Designing an antibody Fv against urease subunit gamma

The target is the gamma subunit of urease, the enzyme that hydrolyses urea, from Prochlorococcus marinus subsp. pastoris. The site is mostly helical and mixes charged and polar side chains with hydrophobic ones. All structures and outcomes here are computed predictions, and none has been measured.

Target sequence: MHLSPQEKDKLLIFSAAQLAERRLNRGLKLNYPETVAFLSFQVLEGARDGKSVSQLMSEGTTWLSKKQVMDGISEMVDEVQVEAVFPDGTKLVTIHNPIN

Starting Fv: VH: EVQLVQSGAEVKKPGESLKISCKGSGYTFEFFAIAWVRQMPGKGLEWMGMIDLDDSDTRYSPSFQGQVTISADKSITTAYLQWSSLKASDTAMYYCARVRKVYGWKFDYWGQGTLVTVSS VL: DIVMTQTPLSSPVTLGQPASISCRSSQSLEDERGISLLSWLQQRPGQPPRLLIYKAKFRSSGVPDRFSGSGAGTDFTLKISRVEAEDVGVYYCMQVLQEPYTFGGGTKVEIK

Residues are numbered sequentially along each chain, not by an antibody scheme. Binder residues are marked heavy or light. At the start, the heavy chain meets the target around E21, N25, F38 and W63, while the light chain lies along target residues from D49 to K67.

What do heavy K101L and light I35H do together? The pair comes out behind the starting design in the prediction. Heavy K101 in CDR-H3 originally rests against target N25, and light I35 in CDR-L1 against target T62. The mutant cannot be placed reliably on the target, and neither mutation can be singled out.

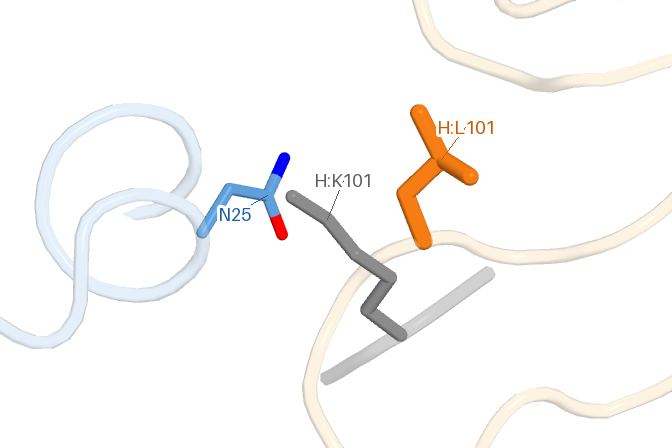
Heavy K101L beside target N25, with the old side chain gray, the new one orange and the target blue. Throughout, dashed lines are the polar contacts of just the one model drawn; the text follows the consensus of the predictions, so the two can differ.

How does heavy K101S fare alone? It too falls behind in the prediction. The binding pose is uncertain, but serine may be too short to replace lysine's contact with target N25.

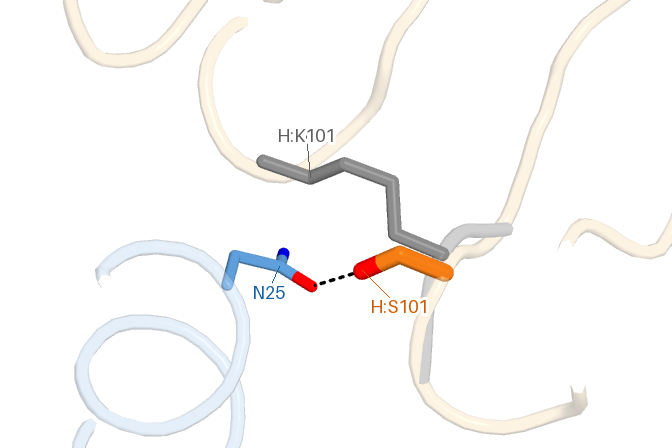
Heavy K101S beside target N25.

What happens with heavy F31Y and light E32N? The prediction puts them behind, so the starting design remains the current lead. Heavy F31 in CDR-H1 lies against target Q18 and R22, with a backbone hydrogen bond to N25, while light E32 grazes target K67. Adding a hydroxyl to one and removing the other's charge leaves no dependable pose to interpret.

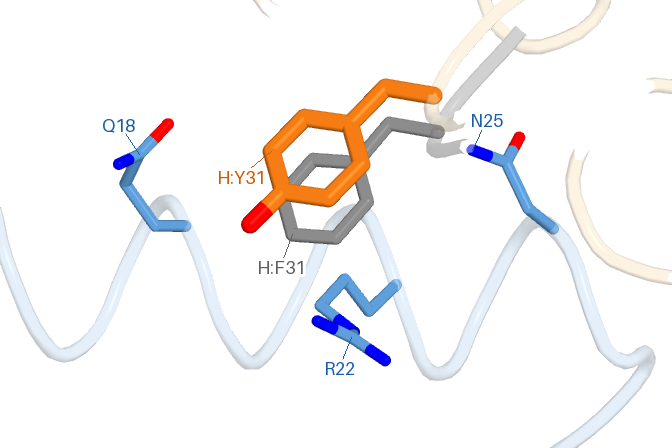
Heavy F31Y with target Q18, R22 and N25.

What does heavy Y103L do? It comes out ahead in the prediction and becomes the current lead. The CDR-H3 tyrosine hydrogen-bonds to target Q42 and touches both Q42 and W63. Leucine gives up that bond and settles against target F38 and W63, suggesting that this aromatic patch suits a compact, nonpolar side chain.

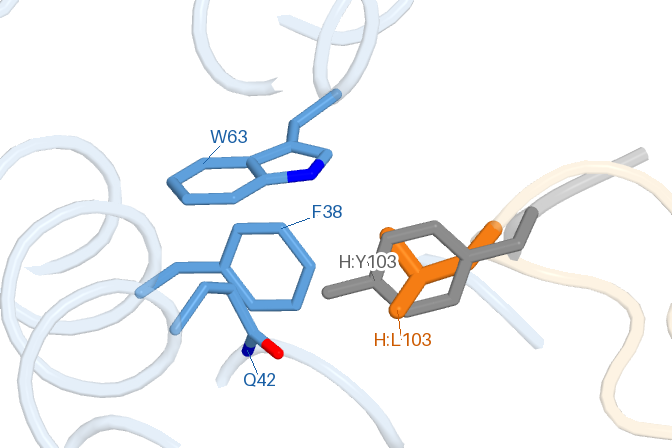
Heavy Y103L with target F38, Q42 and W63.

How does heavy R100K compare? It lands far behind the current lead in the prediction. Arginine forms a salt bridge with target E21 and a hydrogen bond with target Q42, whereas the lysine variant has no reliable placement. Since the charge is retained, arginine's reach and branched, hydrogen-bonding tip are probably what matter.

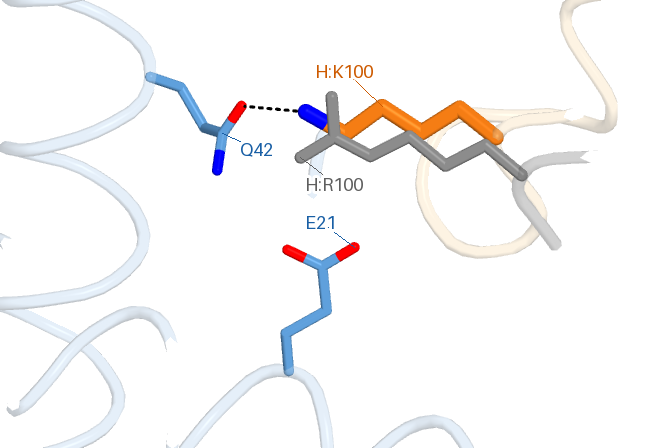
Heavy R100K with target E21 and Q42.

What comes of pairing heavy T28I with heavy F31L? The design moves ahead in the prediction, and both mutations are carried forward. Isoleucine packs against target Q18, which threonine only brushed. Leucine loses phenylalanine's contact with Q18 but keeps the packing on target R22 and the backbone bond to N25. The two CDR-H1 residues seem to share the ring's former job, though this round cannot divide the credit.

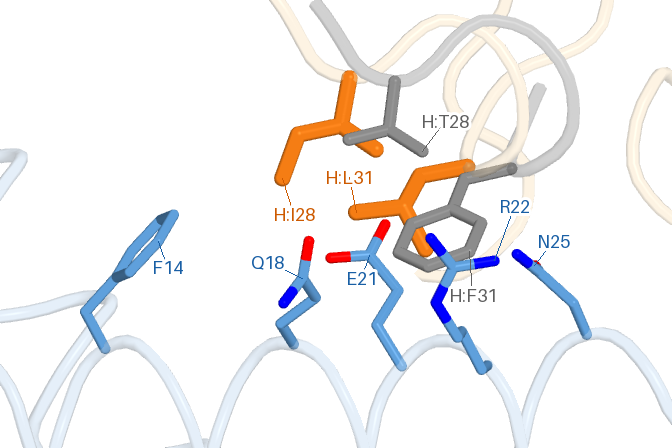
Heavy T28I and F31L with target F14, Q18, E21, R22 and N25.

What is the effect of heavy W105Y? It comes out about level in the prediction and is not kept. Neither aromatic side chain touches the target steadily. Elsewhere, a salt bridge forms between heavy E30 and target R22, light R59 gains a backbone hydrogen bond to target Q55, and light E32 loses a salt bridge with target K67.

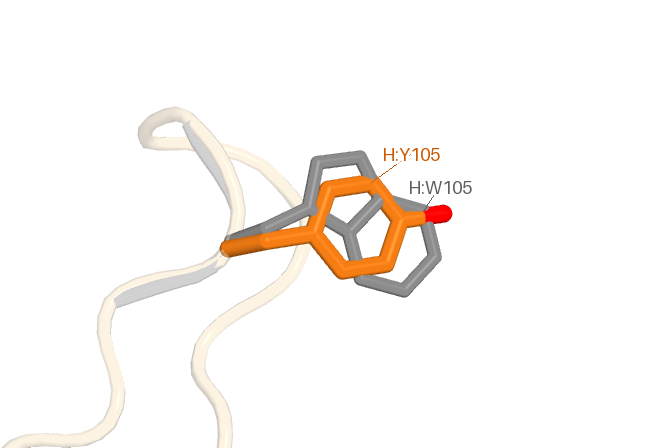
Heavy W105Y, with no target residue close enough to draw.

How does heavy V102N fare? The prediction is roughly a tie, so valine stays. Valine nestles against target E21, L24 and F38. Asparagine keeps the L24 contact and hydrogen-bonds to target E21 and N25, so polar bonds plausibly make up for lost packing on this mixed surface. Heavy D54 also comes into contact with N25.

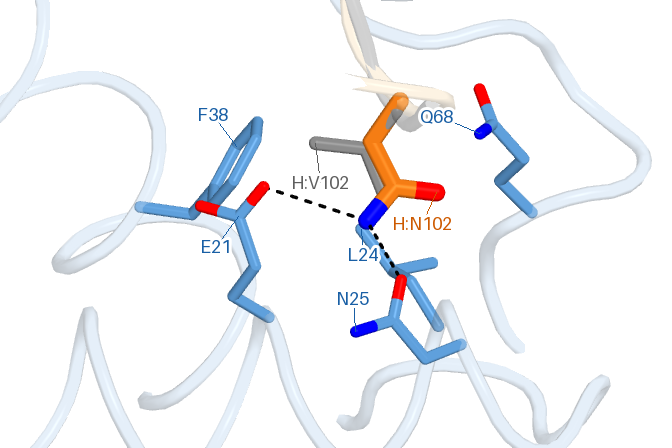
Heavy V102N with target E21, L24, N25 and F38.

What follows from heavy L31Y with heavy D108N? This pair falls far behind in the prediction. Tyrosine keeps leucine's contacts with target R22 and N25, and heavy position 108 has no steady contact before or after, so the local contacts do not explain the drop. It may be indirect: heavy R100 loses its hydrogen bond to target Q42, and light E32 its salt bridge with target K67.

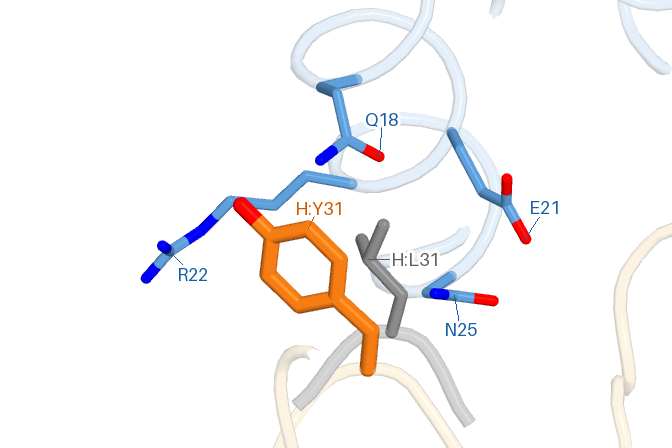
Heavy L31Y with target Q18, E21, R22 and N25.

What does light K57Q do? It leaves the prediction about unchanged and is set aside. Neither side chain at this CDR-L2 position engages the target consistently. A salt bridge gained between heavy E30 and target R22 may offset one lost between light E32 and target K67.

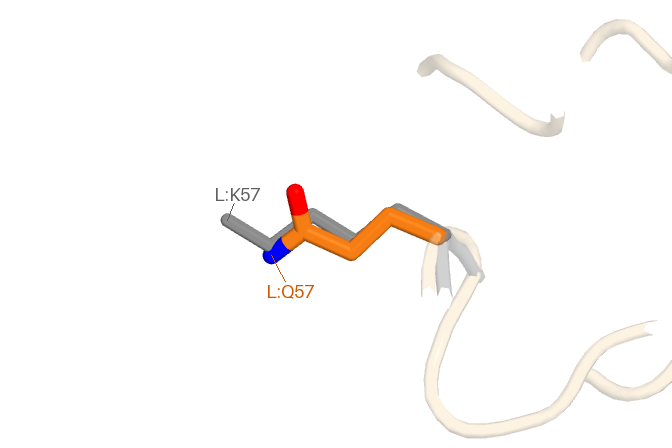
Light K57Q, with no target residue close enough to draw.

How do heavy K101N and light R33Q fare together? They come out behind in the prediction. Heavy position 101 only grazes target N25 either way. Light R33 in CDR-L1 hydrogen-bonds to the backbone of target T62 and L64, while glutamine bonds to the backbone of L64 and N100; both lie against target S65 and N100. Heavy R100 also loses its bond to target Q42. Either lost bond could contribute, and the mutations' effects cannot be separated.

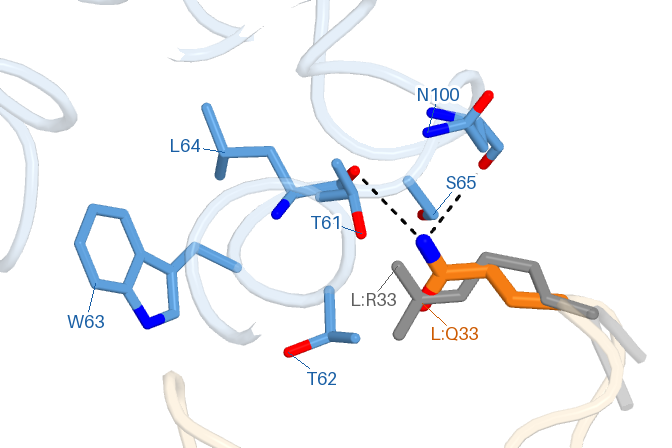
Light R33Q with target T62, L64, S65 and N100.

What about heavy V102L with light R33Y? The prediction places this design far behind, with no trustworthy pose. Leucine may crowd the spot where valine meets target E21, L24 and F38, or tyrosine may fail to reproduce arginine's bonds to the target backbone.

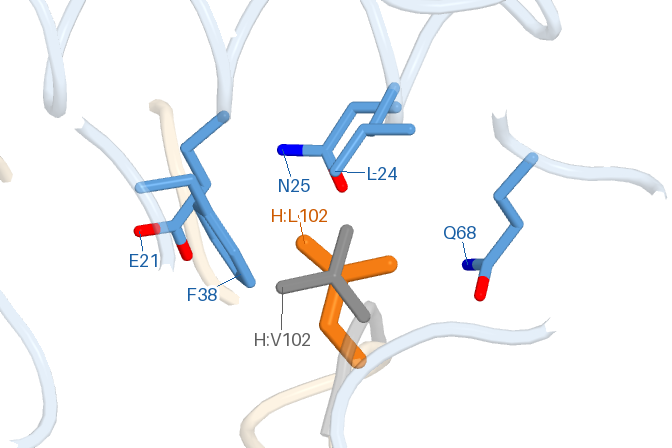
Heavy V102L with target E21, L24, N25 and F38.

What happens when heavy L31F restores the original residue? It slips behind in the prediction. The ring touches target Q18 and R22, but the backbone bond to N25 is gone. Heavy D54 gains a salt bridge with target R26, while light E32 loses its bridge to target K67 and light S61 its packing on target D49. This round isolates heavy position 31: alongside heavy I28, leucine is favored, perhaps because it lets the loop sit better against the helix.

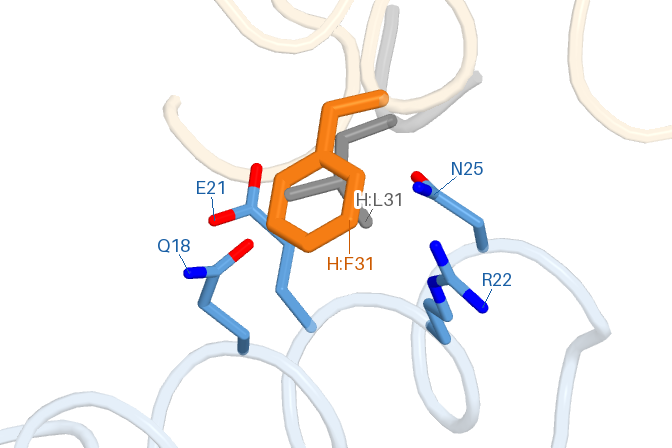
Heavy L31F with target Q18, E21, R22 and N25.

How does heavy K106I compare? It pulls ahead in the prediction and joins the current lead. The CDR-H3 lysine sits near target K51, putting two positive charges close together. Isoleucine makes no steady target contact, so the gain probably comes from relieving that repulsion.

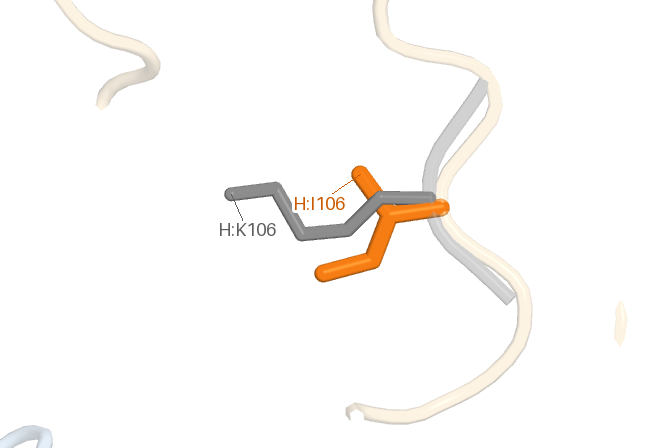
Heavy K106I, with no target residue close enough to draw.

What is the effect of heavy D54L? It runs about level with the current lead in the prediction and is not adopted. In CDR-H2, aspartate touches target N25, while leucine spreads over R22, N25 and R26. Hydrophobic contact may earn little against such polar, charged residues.

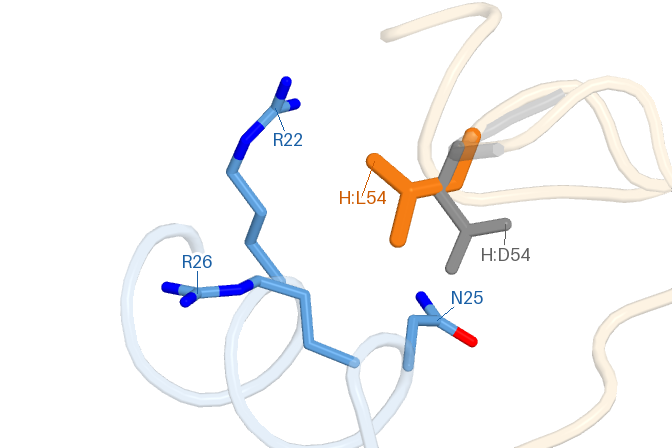
Heavy D54L with target R22, N25 and R26.

What do light R33L and light F58N do together? They come out far behind in the prediction, and the pose becomes uncertain. Leucine's side chain cannot make arginine's hydrogen bonds to the backbone of target T62 and L64. Asparagine lacks the broad ring that light F58 lays over target S58, E59 and T62. Either loss, or both, could be responsible.

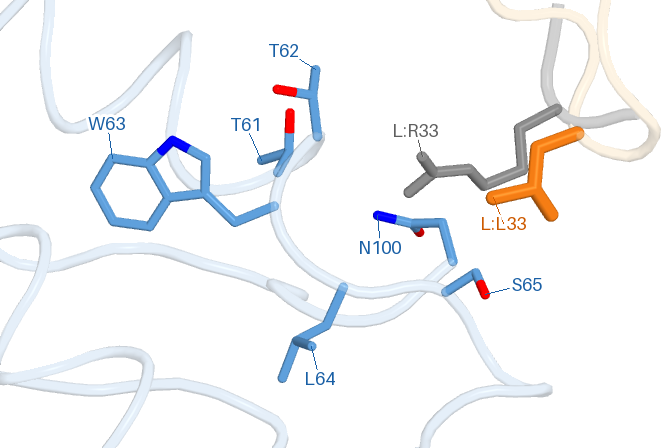
Light R33L with target T62, L64, S65 and N100.

The best design overall carries heavy T28I, F31L, Y103L and K106I, with the light chain unchanged. It comes out far ahead of the start in the prediction, and its modelled interface is moderately confident.

Final Fv: VH: EVQLVQSGAEVKKPGESLKISCKGSGYIFELFAIAWVRQMPGKGLEWMGMIDLDDSDTRYSPSFQGQVTISADKSITTAYLQWSSLKASDTAMYYCARVRKVLGWIFDYWGQGTLVTVSS VL: DIVMTQTPLSSPVTLGQPASISCRSSQSLEDERGISLLSWLQQRPGQPPRLLIYKAKFRSSGVPDRFSGSGAGTDFTLKISRVEAEDVGVYYCMQVLQEPYTFGGGTKVEIK

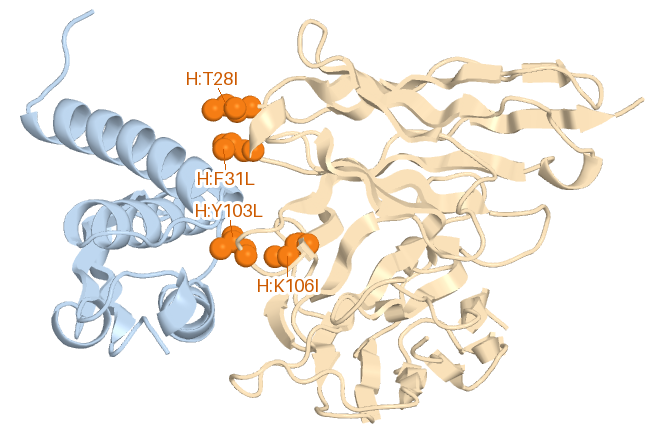
The final complex, with the target pale blue, the binder pale orange and the mutated side chains as orange spheres.

On this target, the predictions favor an arginine at heavy 100 linking target E21 and Q42, supported by compact aliphatic side chains: heavy L103 against target F38 and W63, and heavy L31 against target E21 and R22. Heavy I28 covers target Q18, though its separate benefit is uncertain. Heavy 102 accepts valine or asparagine, and heavy 106 does better as isoleucine than as a lysine near target K51.

On the light chain, the favored design keeps R33 bonded to the target backbone and the F58 ring over target S58, E59 and T62, although both were changed only in paired mutations. Light Y54, K55 and S61, never varied, supply hydrogen bonds to target K51 and E59, T62, and D49 respectively.

The predictions disfavor lysine at heavy 100, serine at heavy 101 and phenylalanine at heavy 31, as well as each pair that puts tyrosine at heavy 31 or replaces light R33. Extra hydrophobic contact around target R22, N25 and R26 brings no clear predicted gain.